# Fitting a helical minibinder to TsaE

How can a small protein cover an oily patch while accommodating the charges and backbone groups around it? This site on the Porphyromonas tRNA threonylcarbamoyladenosine biosynthesis protein TsaE poses that problem to a 65-residue minibinder. Every structure and effect described here comes from computation rather than measurement.

Target: MSAIKWGEDKAIVYGLDEISTVAKFLLNELGDTSVWLFDAPMGAGKTTLIKDLCHSLGVTEVTSSPTFAIVNEYHTDRGDAVYHIDAYRLETHDDLRNIGATDYLHSGDYCFVEWPALFIPFLPEKTARLRIEVDGDQRRLTLLDEATPFIYDPR

Starting binder: MRLSKEEARELYEELMEIAEELVEVTKEYLRRGYEEGDPEAKEVYAALYAILQELKRVISEVKAQ

Each round makes replacements in the running best, initially the starting binder. Residues numbered 90 or above belong to the target.

## Round 1: valine 23 to phenylalanine, arginine 31 to lysine

Q: What do an added ring and a different positive group do on the first helix?

A: The modelled interface deteriorates sharply. Val23 lies against the target's Leu118 and Pro121, and Arg31 against Arg155. The variant cannot be placed reliably, so crowding by the ring is only an inference.

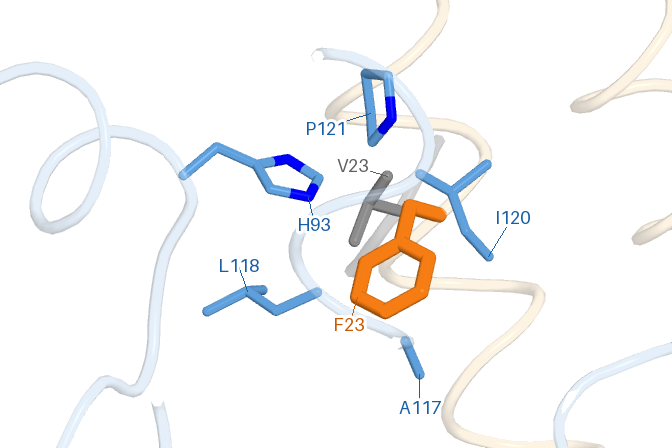
Valine 23 to phenylalanine near Leu118 and Pro121, with the old side chain gray, the new orange and target residues blue. The close-ups each come from a single predicted structure, whose polar contacts are dashed; the discussion ignores those that don't recur across predictions.

## Round 2: tyrosine 49 to arginine, leucine 52 to phenylalanine

Q: Can the second helix trade one ring for a charge and gain another nearby?

A: The predicted loss is large, and the binder's position becomes uncertain. Both original residues cover the target's Ile120, and Tyr49 hydrogen-bonds to Arg129. Repulsion between arginines or excess bulk at 52 could be responsible.

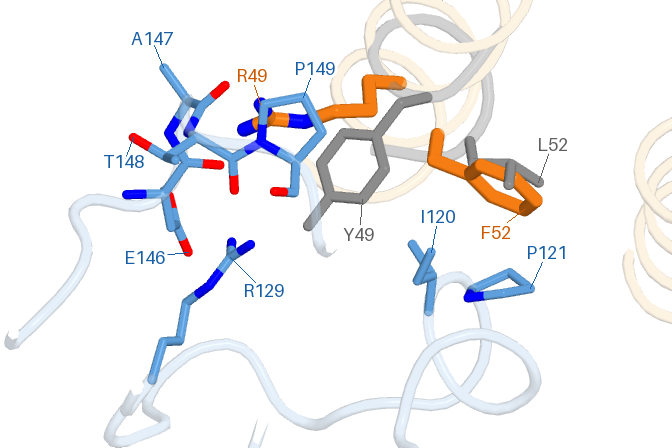
Tyrosine 49 to arginine and leucine 52 to phenylalanine, overlaid on the earlier pose near target Ile120 and Arg129.

## Round 3: methionine 16 to phenylalanine, tyrosine 49 to serine

Q: What if one helix gains a ring while the other gives one up?

A: A large predicted loss follows, with no dependable placement. Met16 touches the target's Phe122, while Tyr49 spans Ile120, Pro149 and Phe150, a surface that serine is probably too small to cover.

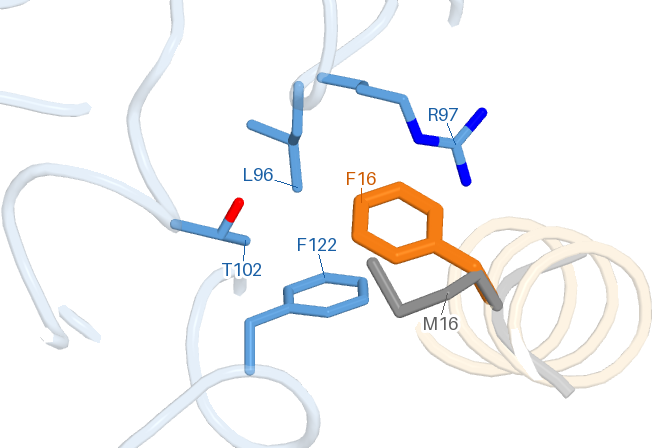
Methionine 16 to phenylalanine near target Leu96 and Phe122.

## Round 4: leucine 52 to alanine, lysine 56 to arginine

Q: How does a smaller hydrophobic residue combine with a broader positive group?

A: The modelled interface improves, making this the running best. Ala52 keeps the target's Ile120 but releases Pro121, which binder Leu55 now touches. Arg56 retains lysine's packing and salt bridge to Glu146, and adds hydrogen bonds to the backbone of Pro124 and Glu125. Binder Gln53 gains contacts with Ile120 and Glu146, while Lys27 leaves Asp153. Arginine's several hydrogen-bond donors may suit this stretch of backbone, and alanine may let the helix settle, but their effects are not separated.

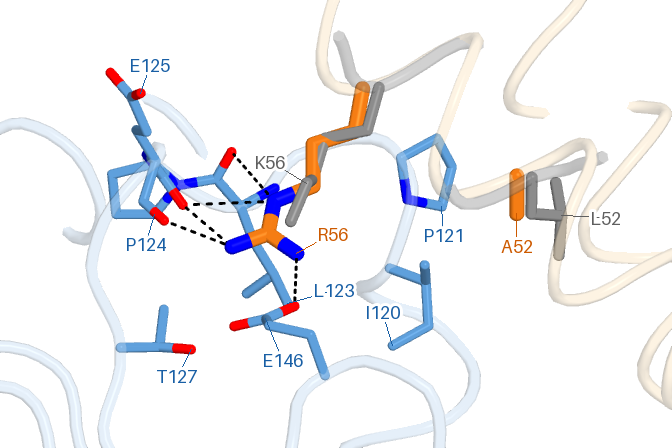
Lysine 56 to arginine and leucine 52 to alanine near target Ile120, Pro124, Glu125 and Glu146.

## Round 5: threonine 26 to isoleucine, serine 60 to leucine

Q: What happens when two hydroxyl-bearing side chains become hydrocarbons?

A: The predicted gain is large, and both replacements carry forward. Where Ser60 only grazes the target's Leu123, Leu60 rests on Pro124 and Glu125. Position 26 goes from no consistent contact to brushing Ala117. Binder Tyr49 also engages Thr148, and Lys63 hydrogen-bonds to His106. Leucine plausibly extends the buried surface, though isoleucine may contribute too.

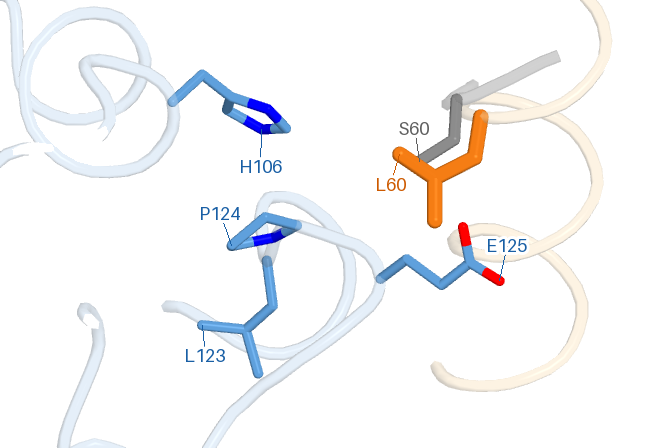
Serine 60 to leucine near target Pro124 and Glu125.

## Round 6: glutamate 24 to threonine, tyrosine 34 to valine, arginine 56 to asparagine

Q: How do three shorter side chains fare?

A: The modelled interface deteriorates greatly. Position 24 still touches the target's His93, but Val34 scarcely reaches tyrosine's partner, Ile151. Asn56 bonds to the backbone of Pro121 and Leu123 instead of Pro124 and Glu125, and the Glu146 salt bridge disappears. Reduced reach and charge are likely causes.

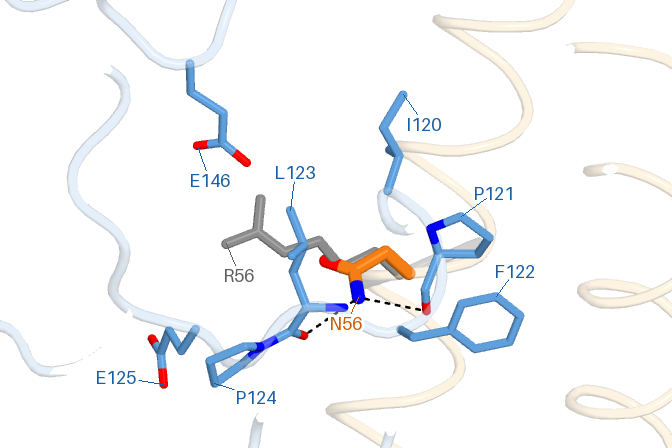
Arginine 56 to asparagine near target Pro121, Leu123 and Glu146.

## Round 7: glutamine 53 to histidine, arginine 56 to aspartate, leucine 60 to alanine

Q: What does a charge reversal do, flanked by a new ring and a shortened side chain?

A: Together they bring a large predicted loss and no trustworthy arrangement. Gln53 and Arg56 both engage the target's Glu146, which aspartate would probably repel. Alanine may also forfeit leucine's contact with Pro124 and Glu125.

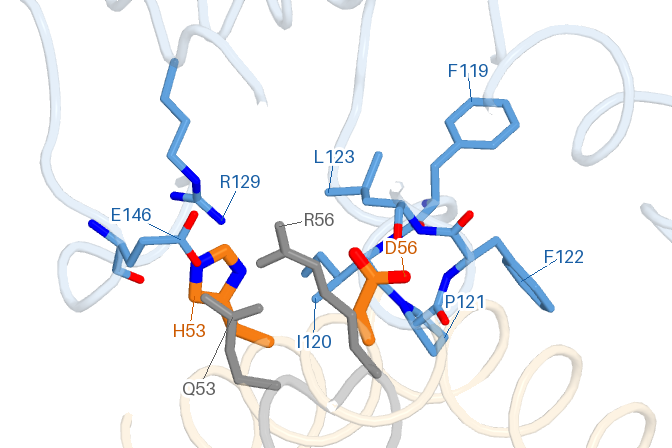
Arginine 56 to aspartate and glutamine 53 to histidine, overlaid on the earlier pose near target Arg129 and Glu146.

## Round 8: glutamate 17 to arginine, leucine 30 to glutamate

Q: How does the first helix respond to one reversed charge and one new charge?

A: The modelled interface deteriorates markedly. Glu30 keeps leucine's contact with the target's Asp153 but loses Ile151, apparently exchanging hydrophobic packing for neighboring acids. Arg17 loses glutamate's faint contact with Arg97. Binder Glu13's salt bridge to Arg97 and a Gln53 hydrogen bond to Glu146 also vanish.

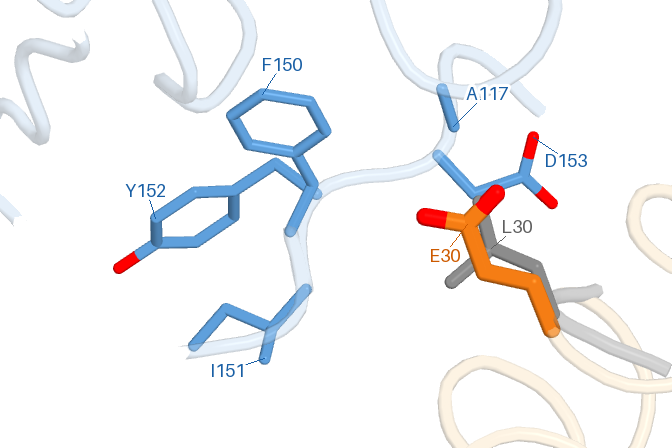
Leucine 30 to glutamate near target Ile151 and Asp153.

## Round 9: leucine 30 to arginine, glutamine 53 to arginine, arginine 56 to tryptophan

Q: What comes of placing arginines near target acids and a large ring at 56?

A: A heavy predicted loss results, leaving the binding geometry unresolved. Any new attraction seems insufficient to replace Leu30's packing against the target's Ile151 and the bonds from Gln53 and Arg56 to Glu146.

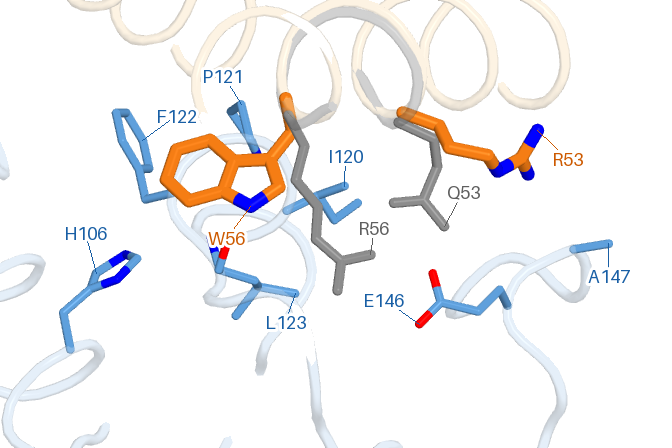
Arginine 56 to tryptophan and glutamine 53 to arginine, overlaid on the earlier pose near target Leu123 and Glu146.

## Round 10: glutamate 20 to arginine, tyrosine 49 to leucine, alanine 52 to leucine

Q: Do two leucines and a charge reversal suit the site?

A: The modelled interface deteriorates severely, and new contacts cannot be assigned. Glu20 pairs with the target's Arg97, which arginine might repel. Near Ile120, the leucines may fit less well than a flat ring and a small alanine.

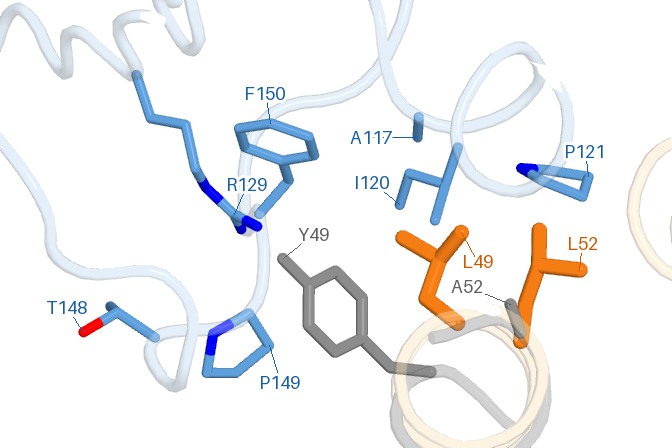
Tyrosine 49 to leucine and alanine 52 to leucine near target Ile120 and Pro149.

## Round 11: isoleucine 26 to threonine, leucine 30 to alanine

Q: What follows from restoring threonine and trimming a nearby leucine?

A: There is a large predicted loss. Position 26 swaps a faint touch on the target's Ala117 for one on Leu118, while Ala30 reaches neither Ile151 nor Asp153. Binder Tyr45 loses its packing on Pro149 and Phe150, suggesting a looser hold on that whole segment.

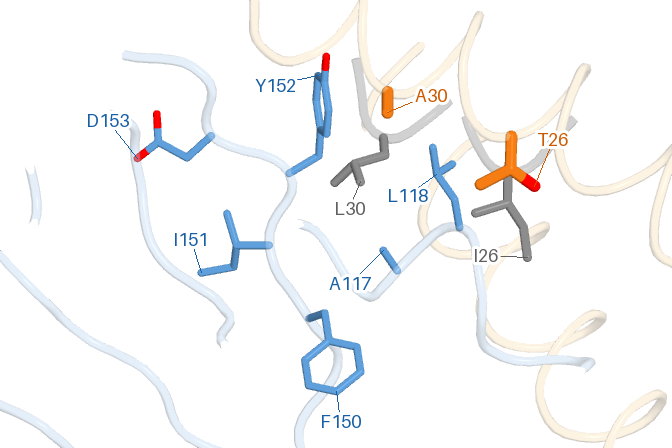
Leucine 30 to alanine and isoleucine 26 to threonine near target Leu118 and Ile151.

## Round 12: glutamate 35 to aspartate, arginine 56 to leucine, lysine 63 to tyrosine

Q: What if an acid shortens and two positive residues become neutral?

A: The modelled interface deteriorates steeply, with no reliable docking. Leucine cannot reproduce Arg56's polar bonds, a plausible cause. However, Lys63's hydrogen bond to the target's His106 is also at stake, and position 35 sits near the like-charged Asp153.

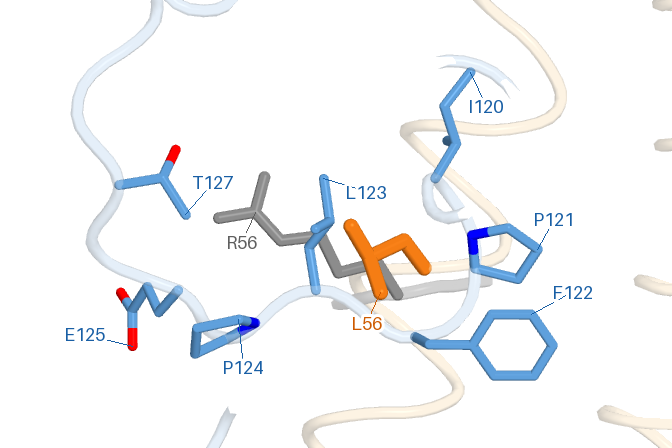
Arginine 56 to leucine near target Pro124 and Glu125.

## Round 13: alanine 19 to isoleucine, valine 23 to isoleucine

Q: How does extra hydrocarbon fare against the oily patch?

A: It gives a large predicted loss and an uncertain placement. Ala19 already meets the target's Pro121 and Phe122, and Val23 meets Leu118 and Pro121, so there may be no room to spare.

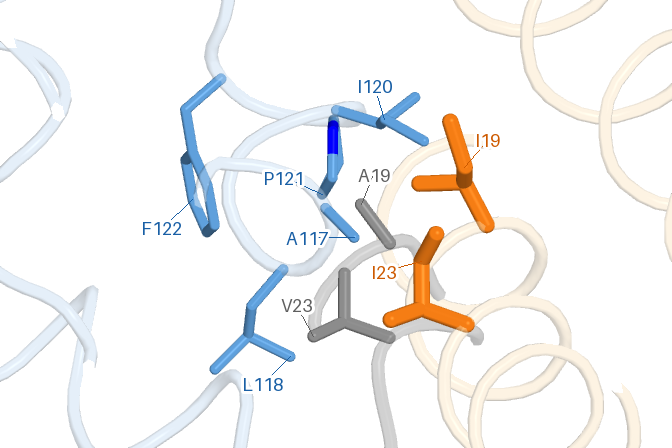
Valine 23 to isoleucine and alanine 19 to isoleucine near target Leu118, Pro121 and Phe122.

## Round 14: alanine 19 to methionine, arginine 56 to isoleucine

Q: What about a flexible side chain at 19 and a branched one at 56?

A: The predicted loss is again large, with no clear arrangement. Both original residues touch the target's Pro121. Methionine may crowd it, while isoleucine lacks the charge and donors that Arg56 offers Glu146 and the nearby backbone.

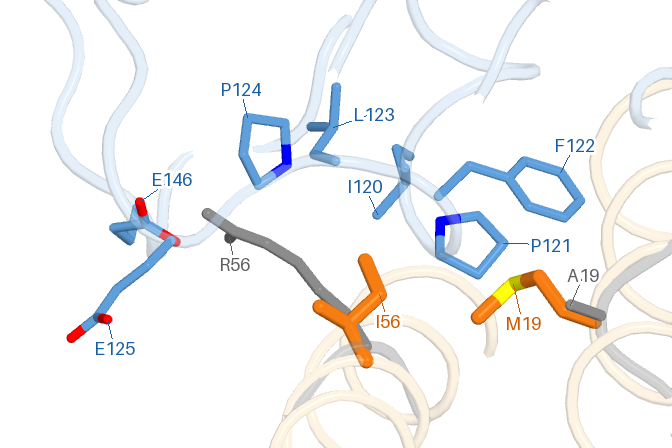
Arginine 56 to isoleucine and alanine 19 to methionine, overlaid on the earlier pose near target Pro121 and Glu146.

## Round 15: glutamate 20 to leucine, alanine 46 to leucine, tyrosine 49 to phenylalanine

Q: What happens when three positions become more hydrophobic?

A: The modelled interface improves, and all three replacements join the running best. Leu20 gives up the salt bridge to the target's Arg97 but still lies against it and Phe122, adding His93 and Leu96. Binder Glu17 now pairs with Arg97 in place of Glu13. Leu46 reaches Pro149, which alanine does not. Phe49 keeps tyrosine's packing on Ile120, Thr148 and Pro149 without its hydrogen bonds, and binder Gln53 bonds to Arg129 instead. Wider nonpolar contact seems to outweigh the lost bonds, though no single replacement can claim the gain.

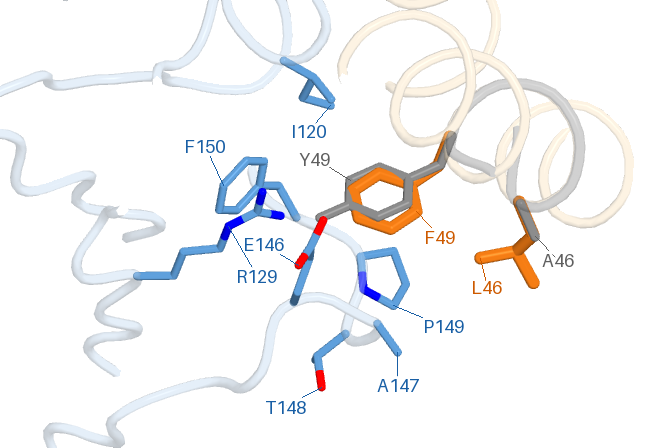
Tyrosine 49 to phenylalanine and alanine 46 to leucine near target Ile120, Arg129 and Pro149.

## Round 16: alanine 19 to tryptophan, tyrosine 34 to tryptophan

Q: How does the site receive two tryptophans?

A: The modelled interface deteriorates drastically, and no position for the binder is convincing. Tryptophan probably overfills Ala19's space against the target's Pro121 and Phe122. The effect of changing Tyr34, beside Ile151, cannot be separated.

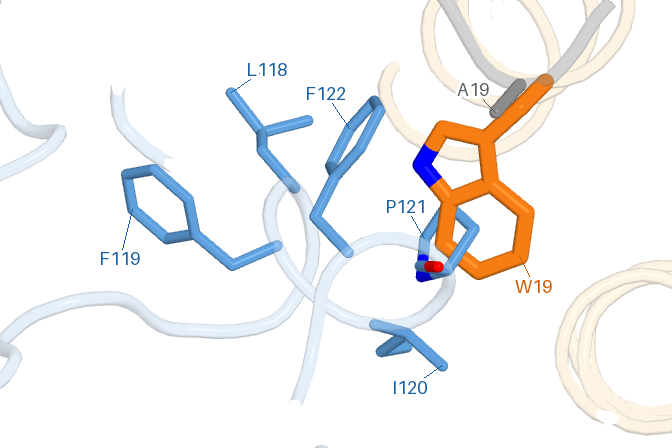
Alanine 19 to tryptophan, overlaid on the earlier pose near target Pro121 and Phe122.

## Round 17: arginine 56 to valine, arginine 57 to serine

Q: Can small neutral residues stand in for adjacent arginines?

A: A large predicted loss results, without a dependable geometry. Both arginines form salt bridges with the target's Glu146, and Arg56 bonds to the backbone from Leu123 to Glu125. Losing these likely outweighs any relief of repulsion from Arg129.

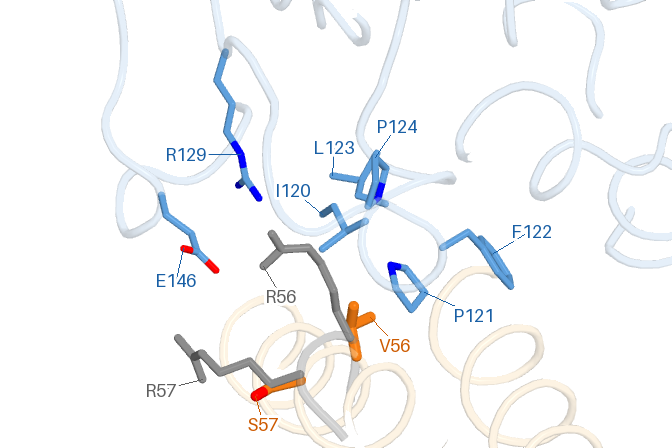
Arginine 56 to valine and arginine 57 to serine, overlaid on the earlier pose near target Arg129 and Glu146.

## Round 18: lysine 27 to isoleucine, lysine 63 to arginine

Q: What if one lysine turns hydrophobic and another becomes arginine?

A: The modelled interface deteriorates strongly, leaving the new contacts unknown. Lys27 lies along the target's Leu118 and hydrogen-bonds to the Leu90 backbone, a dual role isoleucine cannot fill. Disturbing Lys63's bond to His106 may also matter.

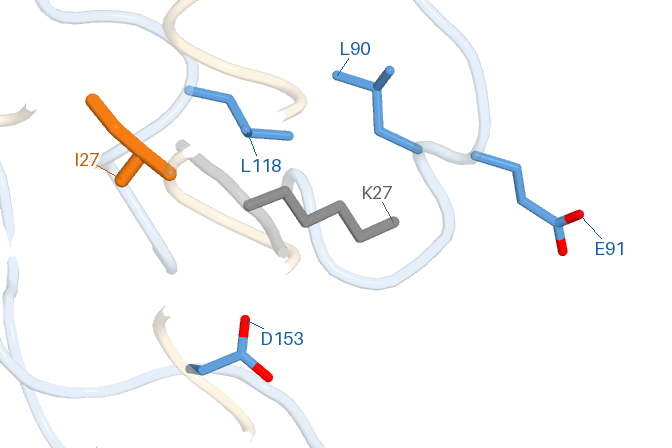
Lysine 27 to isoleucine, overlaid on the earlier pose near target Leu90 and Leu118.

## The resulting design

The overall best comes from round 15 and retains the replacements from rounds 4 and 5. Its interface is confidently modelled, with a large predicted gain over the start.

Final binder: MRLSKEEARELYEELMEIALELVEVIKEYLRRGYEEGDPEAKEVYLALFAIAQELRRVILEVKAQ

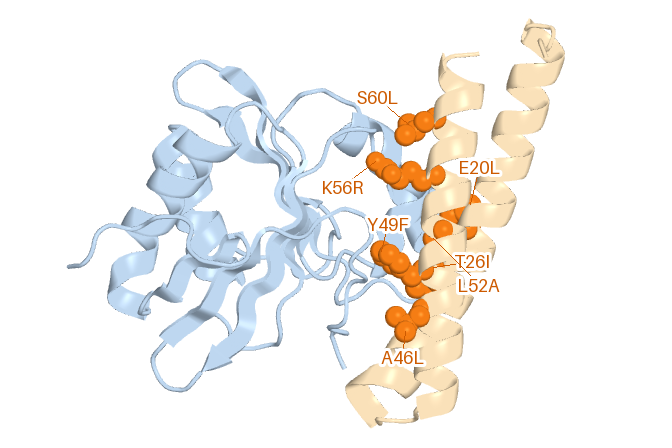
The final complex, with the target pale blue, the binder pale orange and side chains that differ from the start as orange spheres.

## What this target wants

Because replacements always come in groups, preferences at single positions remain inferences. The predictions favor compact binder residues against the target's hydrophobic stretch from Leu118 to Phe122: Ala19, Val23 and Ala52. Around them, they favor an aromatic ring at 49 and leucines at 20, 30, 46 and 60, reaching the target's Leu96, Ile151, Pro149 and Pro124 respectively.

Among polar contacts, they favor arginine at 56, linking target backbone to Glu146, supported by Gln53 and Arg57, with lysines retained at 27 and 63. They disfavor added bulk at 19, 23 or 52, a charged or tiny residue at 30, loss of the ring at 49, and a neutral or acidic side chain at 56.